Q: What is the target, and where does the binder sit?

A: It is RelE, an addiction module toxin from the Patescibacteria group. The binder, a nanobody, covers a helical face and the nearby N-terminal segment. All structures and outcomes here are computed predictions, untested by experiment.

Q: The target sequence is: MYHKHYTKRFQKSFKKVIRSGKIKREEVEFVINILASGDKLAPNYQDHPLHGRFDGFRECHVKGDLLLMYYIKNQELVLVLFDIGTHSELF

The starting nanobody is: QVQLVESGGRLVQTGGSLRLSCAASGDTSSIYIVGWFRQAPGKEREFVAAIYFESGSTYYADSVAGRFTISRDNAKNTVALQMNSLKPEDTAIYYCAAQLKTLRNYGFDYWGQGTQVTVSS

Backbone model:
Amino acid sequence: MYHKHYTKRFQKSFKKVIRSGKIKREEVEFVINILASGDKLAPNYQDHPLHGRFDGFRECHVKGDLLLMYYIKNQELVLVLFDIGTHSELF
Amino acid sequence: QVQLVESGGRLVQTGGSLRLSCAASGDTSSIYIVGWFRQAPGKEREFVAAIYFESGSTYYADSVAGRFTISRDNAKNTVALQMNSLKPEDTAIYYCAAQLKTLRNYGFDYWGQGTQVTVSS
Repeated sequence: MYHKHYTKRFQKSFKKVIRSGKIKREEVEFVINILASGDKLAPNYQDHPLHGRFDGFRECHVKGDLLLMYYIKNQELVLVLFDIGTHSELF
Repeated sequence: QVQLVESGGRLVQTGGSLRLSCAASGDTSSIYIVGWFRQAPGKEREFVAAIYFESGSTYYADSVAGRFTISRDNAKNTVALQMNSLKPEDTAIYYCAAQLKTLRNYGFDYWGQGTQVTVSS
């Protein structure tokens, strides 16, 4: 079980994504709720670790080309929601 | 405080159908989301389906999309999972879980004890 921490970066990107109409707030919240429970996302979300300059981060595919980028502070039991967007927007 | 009790799990043949039920009691007016999860032996628990109580929106894992249907009966405070075209890969303990409106900063906080579904060839 993890407490959700929404970074300022995530909040700005999230507003933009929702305003674009690409995805409903509930669709993003649902993925975040699964992660916060500590449960495994279904394979269709393609949840996996990142490497290189984002070593320690993970990403998953919320819907279509929309990615959620996050990491976990295991000692503090915090899920850090870092950013959301398309691959070109995040990388 | 919410209590969840699953029922309906049993042995069924491949291609068969089964309906699971999740009965909620306690402070049920505070429920925000109910989900179904499953855990096969030796595997991590995984998401199956969920329903948002306010909007009625439903969500499914790809592995069950088109075969499983989640629904709720407001009058009885129950959530059902209709499972059609069952496969041996669907064999698992099925859990229902809830998130309350007051605990939105966390994931699913309330869990049932589980019901066993076994799909034979």

Numbering each chain sequentially, what touches what?

A: The binder's CDR2 meets target Glu26, Glu27 and Phe30, while CDR3 reaches target His3, Lys4, Asn33 and Ser37. In the framework, Phe37 and Phe47 rest against target Ile34, and Arg45 forms a salt bridge with target Asp39.

Q: The first step changes binder Arg104 to Leu and Asp109 to Leu in CDR3. Arg104's backbone hydrogen-bonds to target Lys4; Asp109 has no stable contact. Is the pair expected to increase affinity?

A: Yes, an increase is expected, and this becomes the working design. Leu104 keeps the backbone bond, Leu109 lies against target Met1, and binder Tyr106 gains contact with target Tyr2. Added nonpolar contact may help, though neither replacement is isolated.

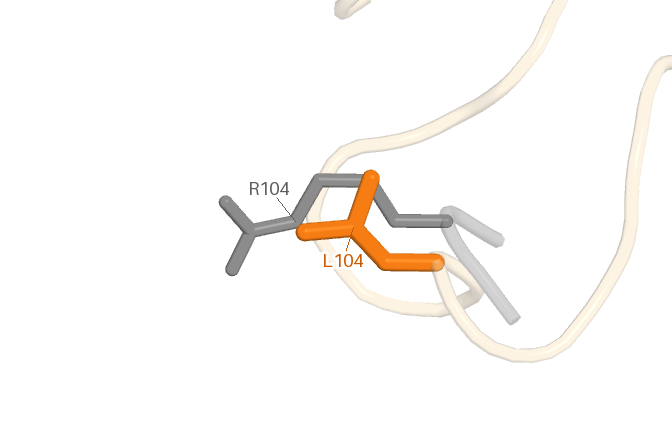
Arg104 to Leu, old side chain gray and new orange, with no target residue (blue in close-ups) near enough to draw. Here and below, any dashes link polar atoms that lie close in one sampled model; only those that persist from model to model count as bonds in the text.

Q: Binder Tyr52, in CDR2, touches target Glu26 and hydrogen-bonds to its backbone; Leu104 bonds to target Lys4. Could Tyr52 to Arg with Leu104 to Asp boost predicted binding?

A: No, it is predicted to reduce binding greatly, so the working design stays. No reliable pose emerges. Losing the aromatic ring could matter, but so could the new charges.

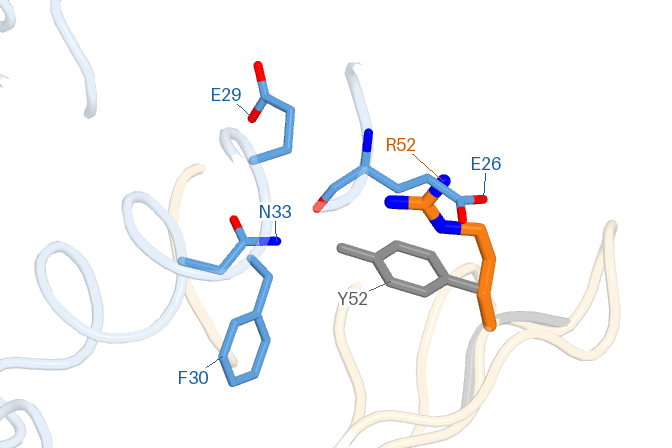
Tyr52 to Arg, overlaid on the earlier pose, with target Glu26, Glu29, Phe30 and Asn33.

Q: In CDR1, neither Thr28 nor Tyr32 now holds a steady contact, although Tyr32 initially bonds to target Glu29. Does Thr28 to Val with Tyr32 to Asn weaken or strengthen the association?

A: It is predicted to strengthen it greatly, and both replacements carry forward. Neither new residue contacts the target consistently, so the contacts do not explain the gain.

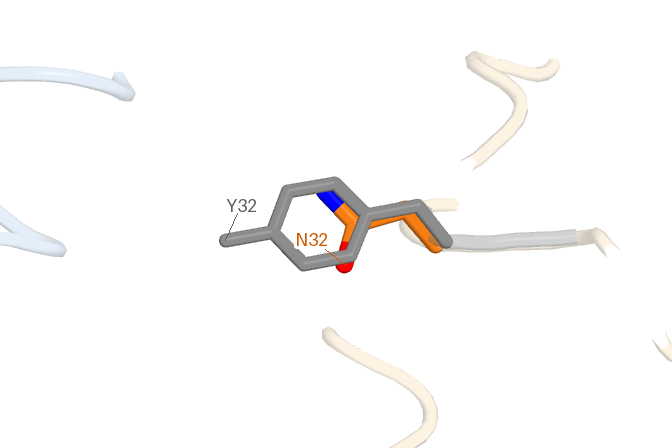
Tyr32 to Asn, with no target residue close enough to show.

Q: Binder Ser57, in CDR2, hydrogen-bonds to target Glu26. Asn105, in CDR3, touches target His3 and pairs backbones with Lys4. How does Ser57 to Ala with Asn105 to Ser change computed affinity?

A: It probably lowers it, and neither is kept. Ser105 preserves those contacts, whereas Ala57 only grazes Glu26. The missing hydroxyl at 57 is a plausible cause.

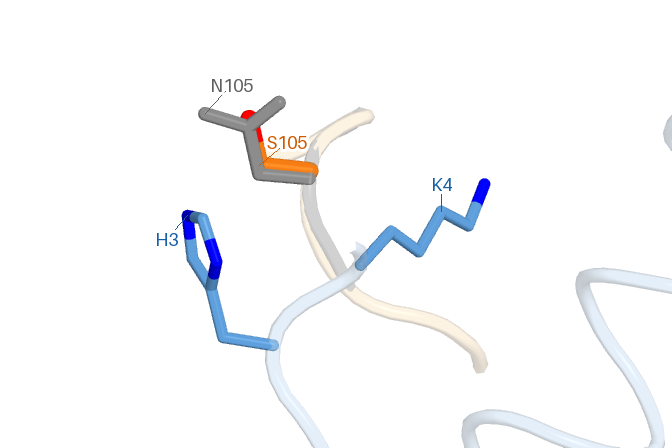
Asn105 to Ser beside target His3 and Lys4.

Q: In CDR3, Leu104 bonds to target Lys4, and Tyr106 rests on target Tyr2 and His3. Does Leu104 to Trp with Tyr106 to Asn show enhanced affinity over the working design?

A: No, predicted affinity is greatly diminished, and the pair is dropped. The binder cannot be placed confidently. Lost ring packing at 106 or extra bulk at 104 could be responsible.

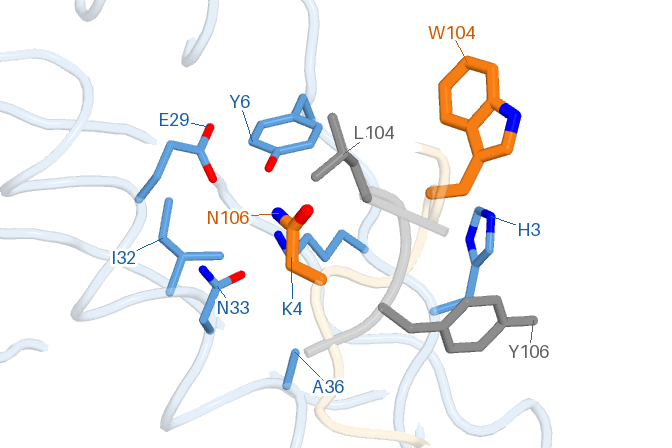
Leu104 to Trp and Tyr106 to Asn on the earlier pose, with target residues including His3, Lys4, Tyr6 and Asn33.

Q: Binder Tyr59, in CDR2, lies across target Glu26, Glu27 and Phe30 and hydrogen-bonds to Glu26. With Tyr59 to Glu, does the binder become less sticky?

A: Yes, far less sticky in the prediction, so tyrosine stays. There is no dependable pose. The replacement removes a ring from Phe30 and would put a negative charge beside two glutamates, both probably unfavorable.

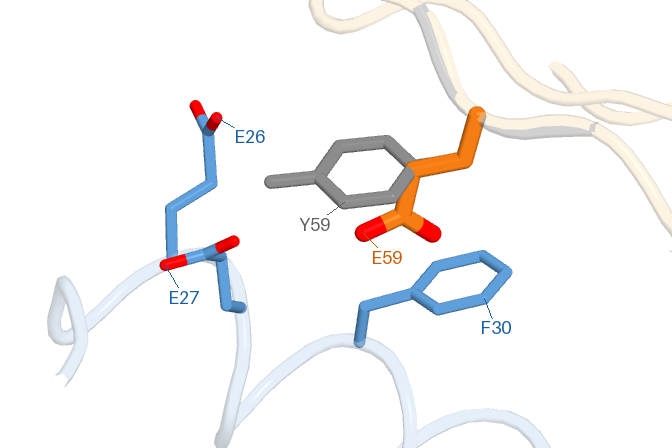
Tyr59 to Glu on the earlier pose, with target Glu26, Glu27 and Phe30.

Q: Binder Tyr59 covers that acidic patch, while Leu104 bonds to target Lys4. Is Tyr59 to Lys with Leu104 to Glu expected to increase affinity?

A: No, a large decrease is expected, and both are discarded. The pose is uncertain. A complementary charge may be no substitute for the ring, although Glu104 could also contribute.

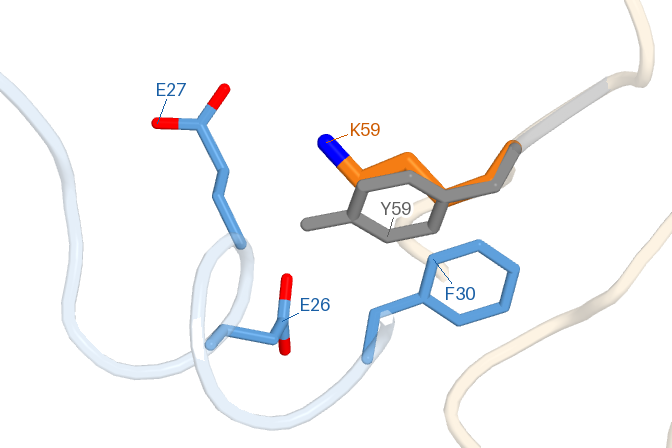
Tyr59 to Lys on the earlier pose, with target Glu26, Glu27 and Phe30.

Q: In CDR3, Gly107 brushes target Lys4, Asn33, Ala36 and Ser37, and Leu109 now only skims target Met1. Could Gly107 to Arg with Leu109 to Thr boost modelled binding?

A: No, modelled binding drops sharply, leaving the working design unchanged. No convincing pose appears. Arginine may be too large where the loop passes the target helix, though threonine's share is unknown.

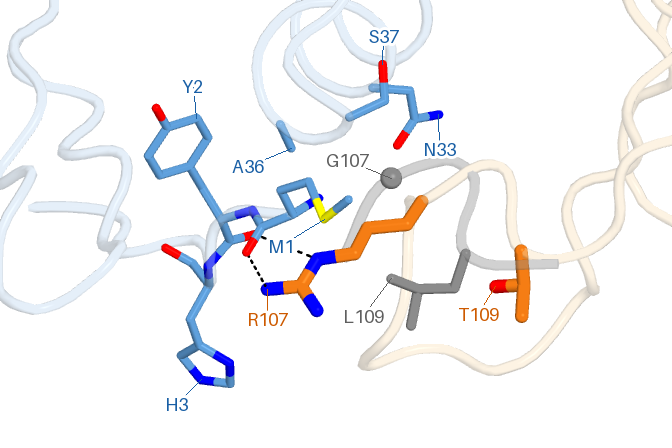
Gly107 to Arg and Leu109 to Thr, with target Met1, Tyr2, His3, Asn33, Ala36 and Ser37.

Q: Binder Phe108, also in CDR3, presses on target Asn33 and makes a backbone hydrogen bond to Ser37. Does Phe108 to Trp weaken or strengthen the association?

A: It weakens the modelled association severely, so phenylalanine remains. Without a trustworthy pose the reason is tentative, but the larger ring may not fit against the helix.

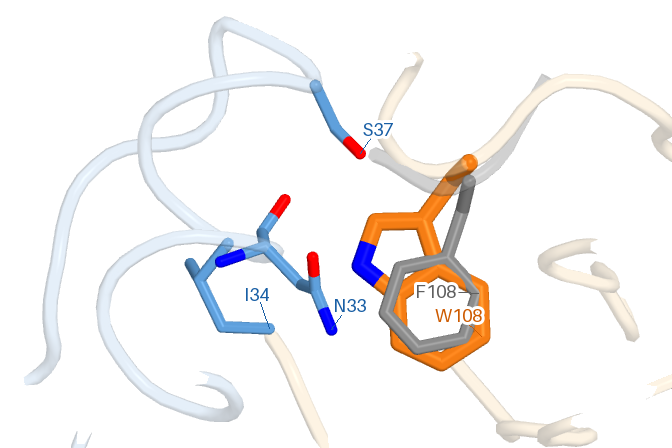
Phe108 to Trp on the earlier pose, with target Asn33, Ile34 and Ser37.

Q: Binder Tyr59 covers target Glu26, Glu27 and Phe30; binder Tyr106 covers target Tyr2 and His3. How does Tyr59 to Gly with Tyr106 to Ser change predicted affinity?

A: It probably lowers it greatly, and neither carries forward. The binder has no clear placement, perhaps because aromatic packing disappears from two parts of the site at once.

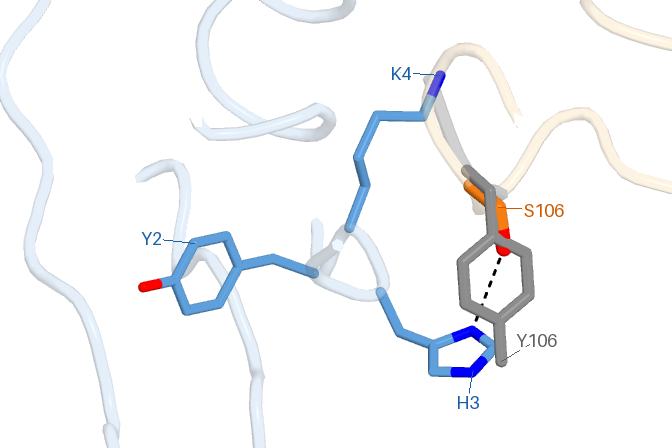
Tyr106 to Ser, with target Tyr2, His3 and Lys4.

Q: Binder Tyr52 bonds to target Glu26's backbone, and Tyr106 touches target Tyr2 and His3. Does Tyr52 to Phe with Tyr106 to Phe show enhanced affinity over the working design?

A: No, computed affinity is diminished, and both tyrosines stay. Phe52 sits against target Glu26 and Phe30, and Phe106 retains its neighbors. However, the backbone bond from 52 is gone, as is binder Tyr59's bond to Glu26. The rings seem to preserve the pose, while at least one hydroxyl probably helps.

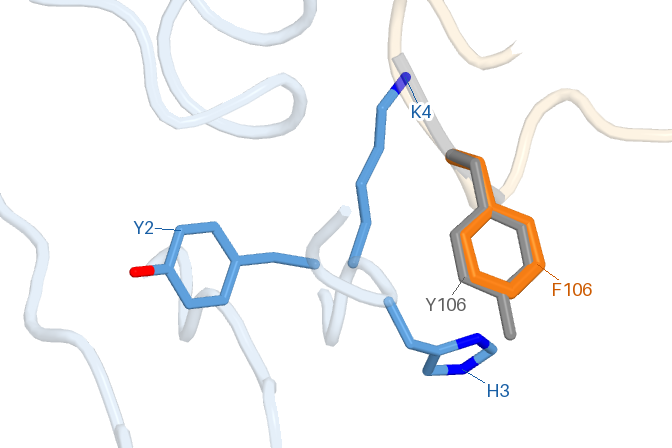
Tyr106 to Phe beside target Tyr2, His3 and Lys4.

Q: Binder Gly107 makes only glancing contact with target Lys4, Asn33, Ala36 and Ser37. With Gly107 to Asp alone, does the binder become less sticky?

A: Yes, it is predicted to be much less sticky, and glycine is retained. No reliable pose results. Since the Arg107 variant also fares badly, limited room or a need for glycine's backbone flexibility seems likelier than the sign of the charge.

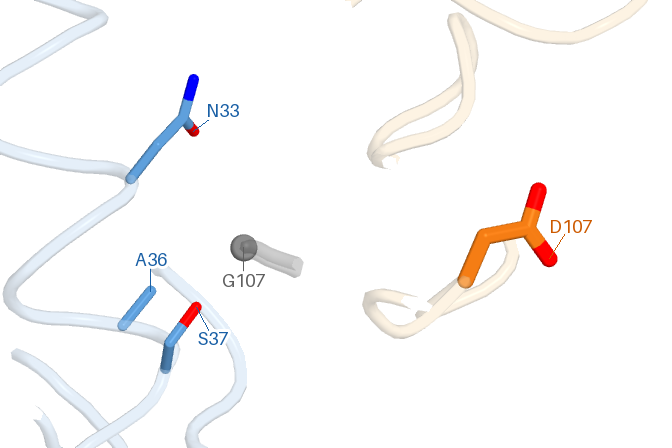
Gly107 to Asp on the earlier pose, with target Asn33, Ala36 and Ser37.

Q: Binder Tyr106 leans on target Tyr2 and His3, and Leu109 grazes target Met1. Is Tyr106 to Ser with Leu109 to Ile expected to increase affinity?

A: No, a steep decrease is expected, so the pair is set aside. Ile109 packs against Met1, but Ser106 scarcely reaches target Tyr2, Lys4 and Asn33. Contact with Met1 apparently cannot offset the missing ring.

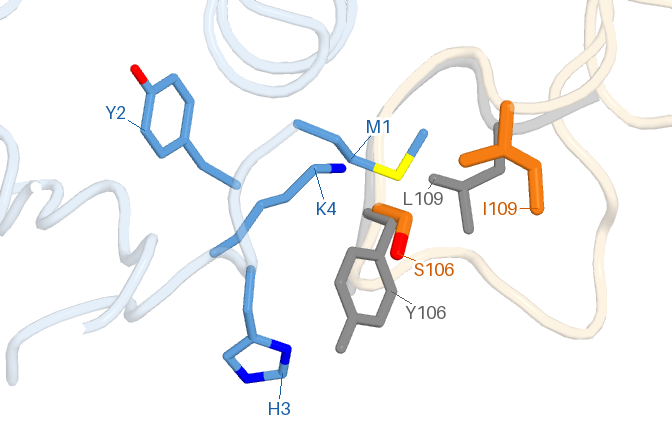
Tyr106 to Ser and Leu109 to Ile, with target Met1 through Lys4.

Q: From those same contacts with target Met1, Tyr2 and His3, could binder Tyr106 to Glu with Leu109 to Val boost predicted binding?

A: No, it is expected to reduce binding greatly, and neither is adopted. Glu106 touches and hydrogen-bonds to target His3 and makes a backbone bond to Lys4, but loses Tyr2. Val109 has no lasting contact. Polar bonds seem a poor exchange for packing here.

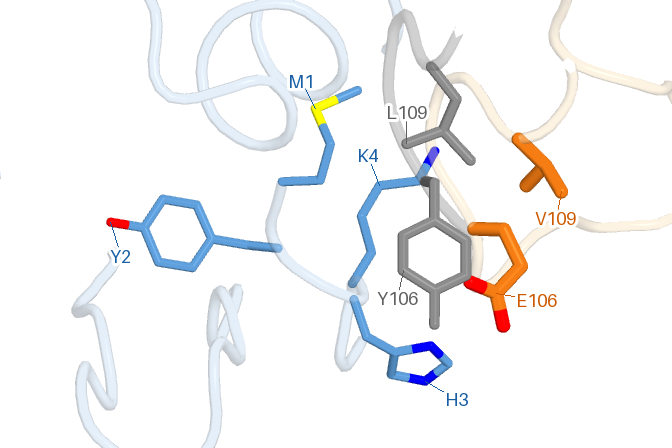
Tyr106 to Glu and Leu109 to Val, with target Met1 through Lys4.

Q: Binder Ser29, in CDR1, has no regular contact, and Leu109 skims target Met1. Does Ser29 to Pro with Leu109 to Ala weaken or strengthen the association?

A: It weakens the predicted association, so the working design stands. Pro29 makes no steady contact, while Ala109 and binder Tyr106 both settle against Met1. These contacts leave the decline unexplained.

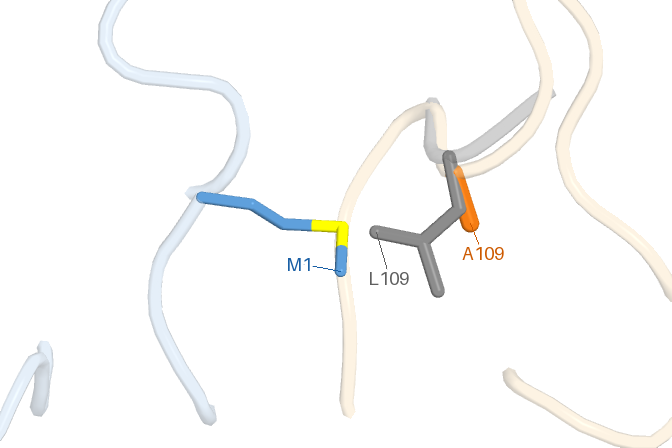
Leu109 to Ala beside target Met1.

Q: Binder Ile33, in CDR1, just reaches target Asn33. How does Ile33 to Leu change modelled affinity?

A: It probably raises it, and the replacement joins the working design. Leu33 packs against target Asn33, which also gains a hydrogen bond from binder Tyr52. Moving the side-chain branch farther from the backbone may allow a closer fit.

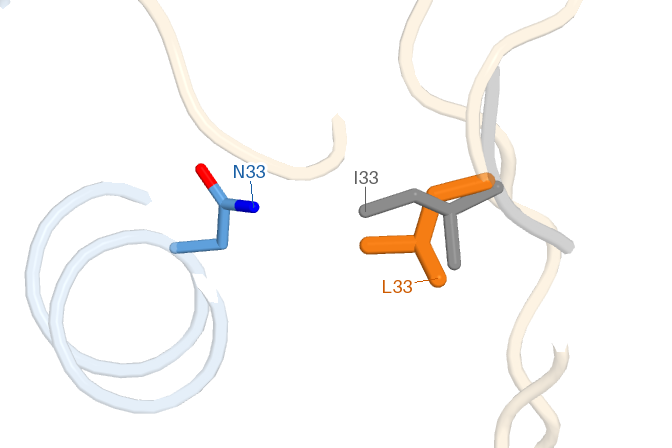
Binder Ile33 to Leu beside target Asn33.

Q: Which design is best overall?

A: The one carrying Thr28 to Val, Tyr32 to Asn, Ile33 to Leu, Arg104 to Leu and Asp109 to Leu. It is predicted to be far better than the start, with a confidently modelled interface.

Its sequence is: QVQLVESGGRLVQTGGSLRLSCAASGDVSSINLVGWFRQAPGKEREFVAAIYFESGSTYYADSVAGRFTISRDNAKNTVALQMNSLKPEDTAIYYCAAQLKTLLNYGFLYWGQGTQVTVSS

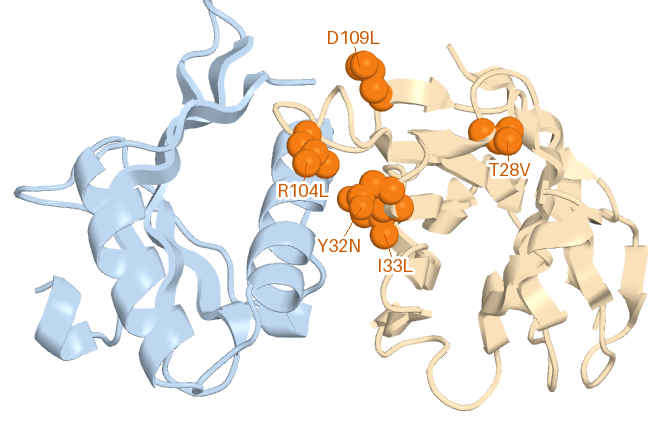
The final complex, target pale blue and binder pale orange, with side chains that differ from the start as orange spheres.

Q: What does this target want from a binder?

A: Around target Glu26 and Phe30, the predictions favor aromatic rings and hydroxyls: binder Tyr52, Tyr59 and Ser57. Against target Asn33, they prefer leucine to isoleucine at binder 33 and phenylalanine to tryptophan at 108, with glycine at 107. Along the target's N-terminus, they favor backbone bonds from binder 104 and 105, tyrosine at 106 and leucines at 104 and 109. The evidence there, and for 52, 57 and the favorable Val28 and Asn32, comes only from paired replacements. Binder Phe37, Arg45, Phe47, Ser55, Asp62 and Gln99 also make contacts but are never varied.

The predictions argue against an acid at binder 59, a charged side chain at 107, extra bulk at 108, and trading interface tyrosines for small or charged residues.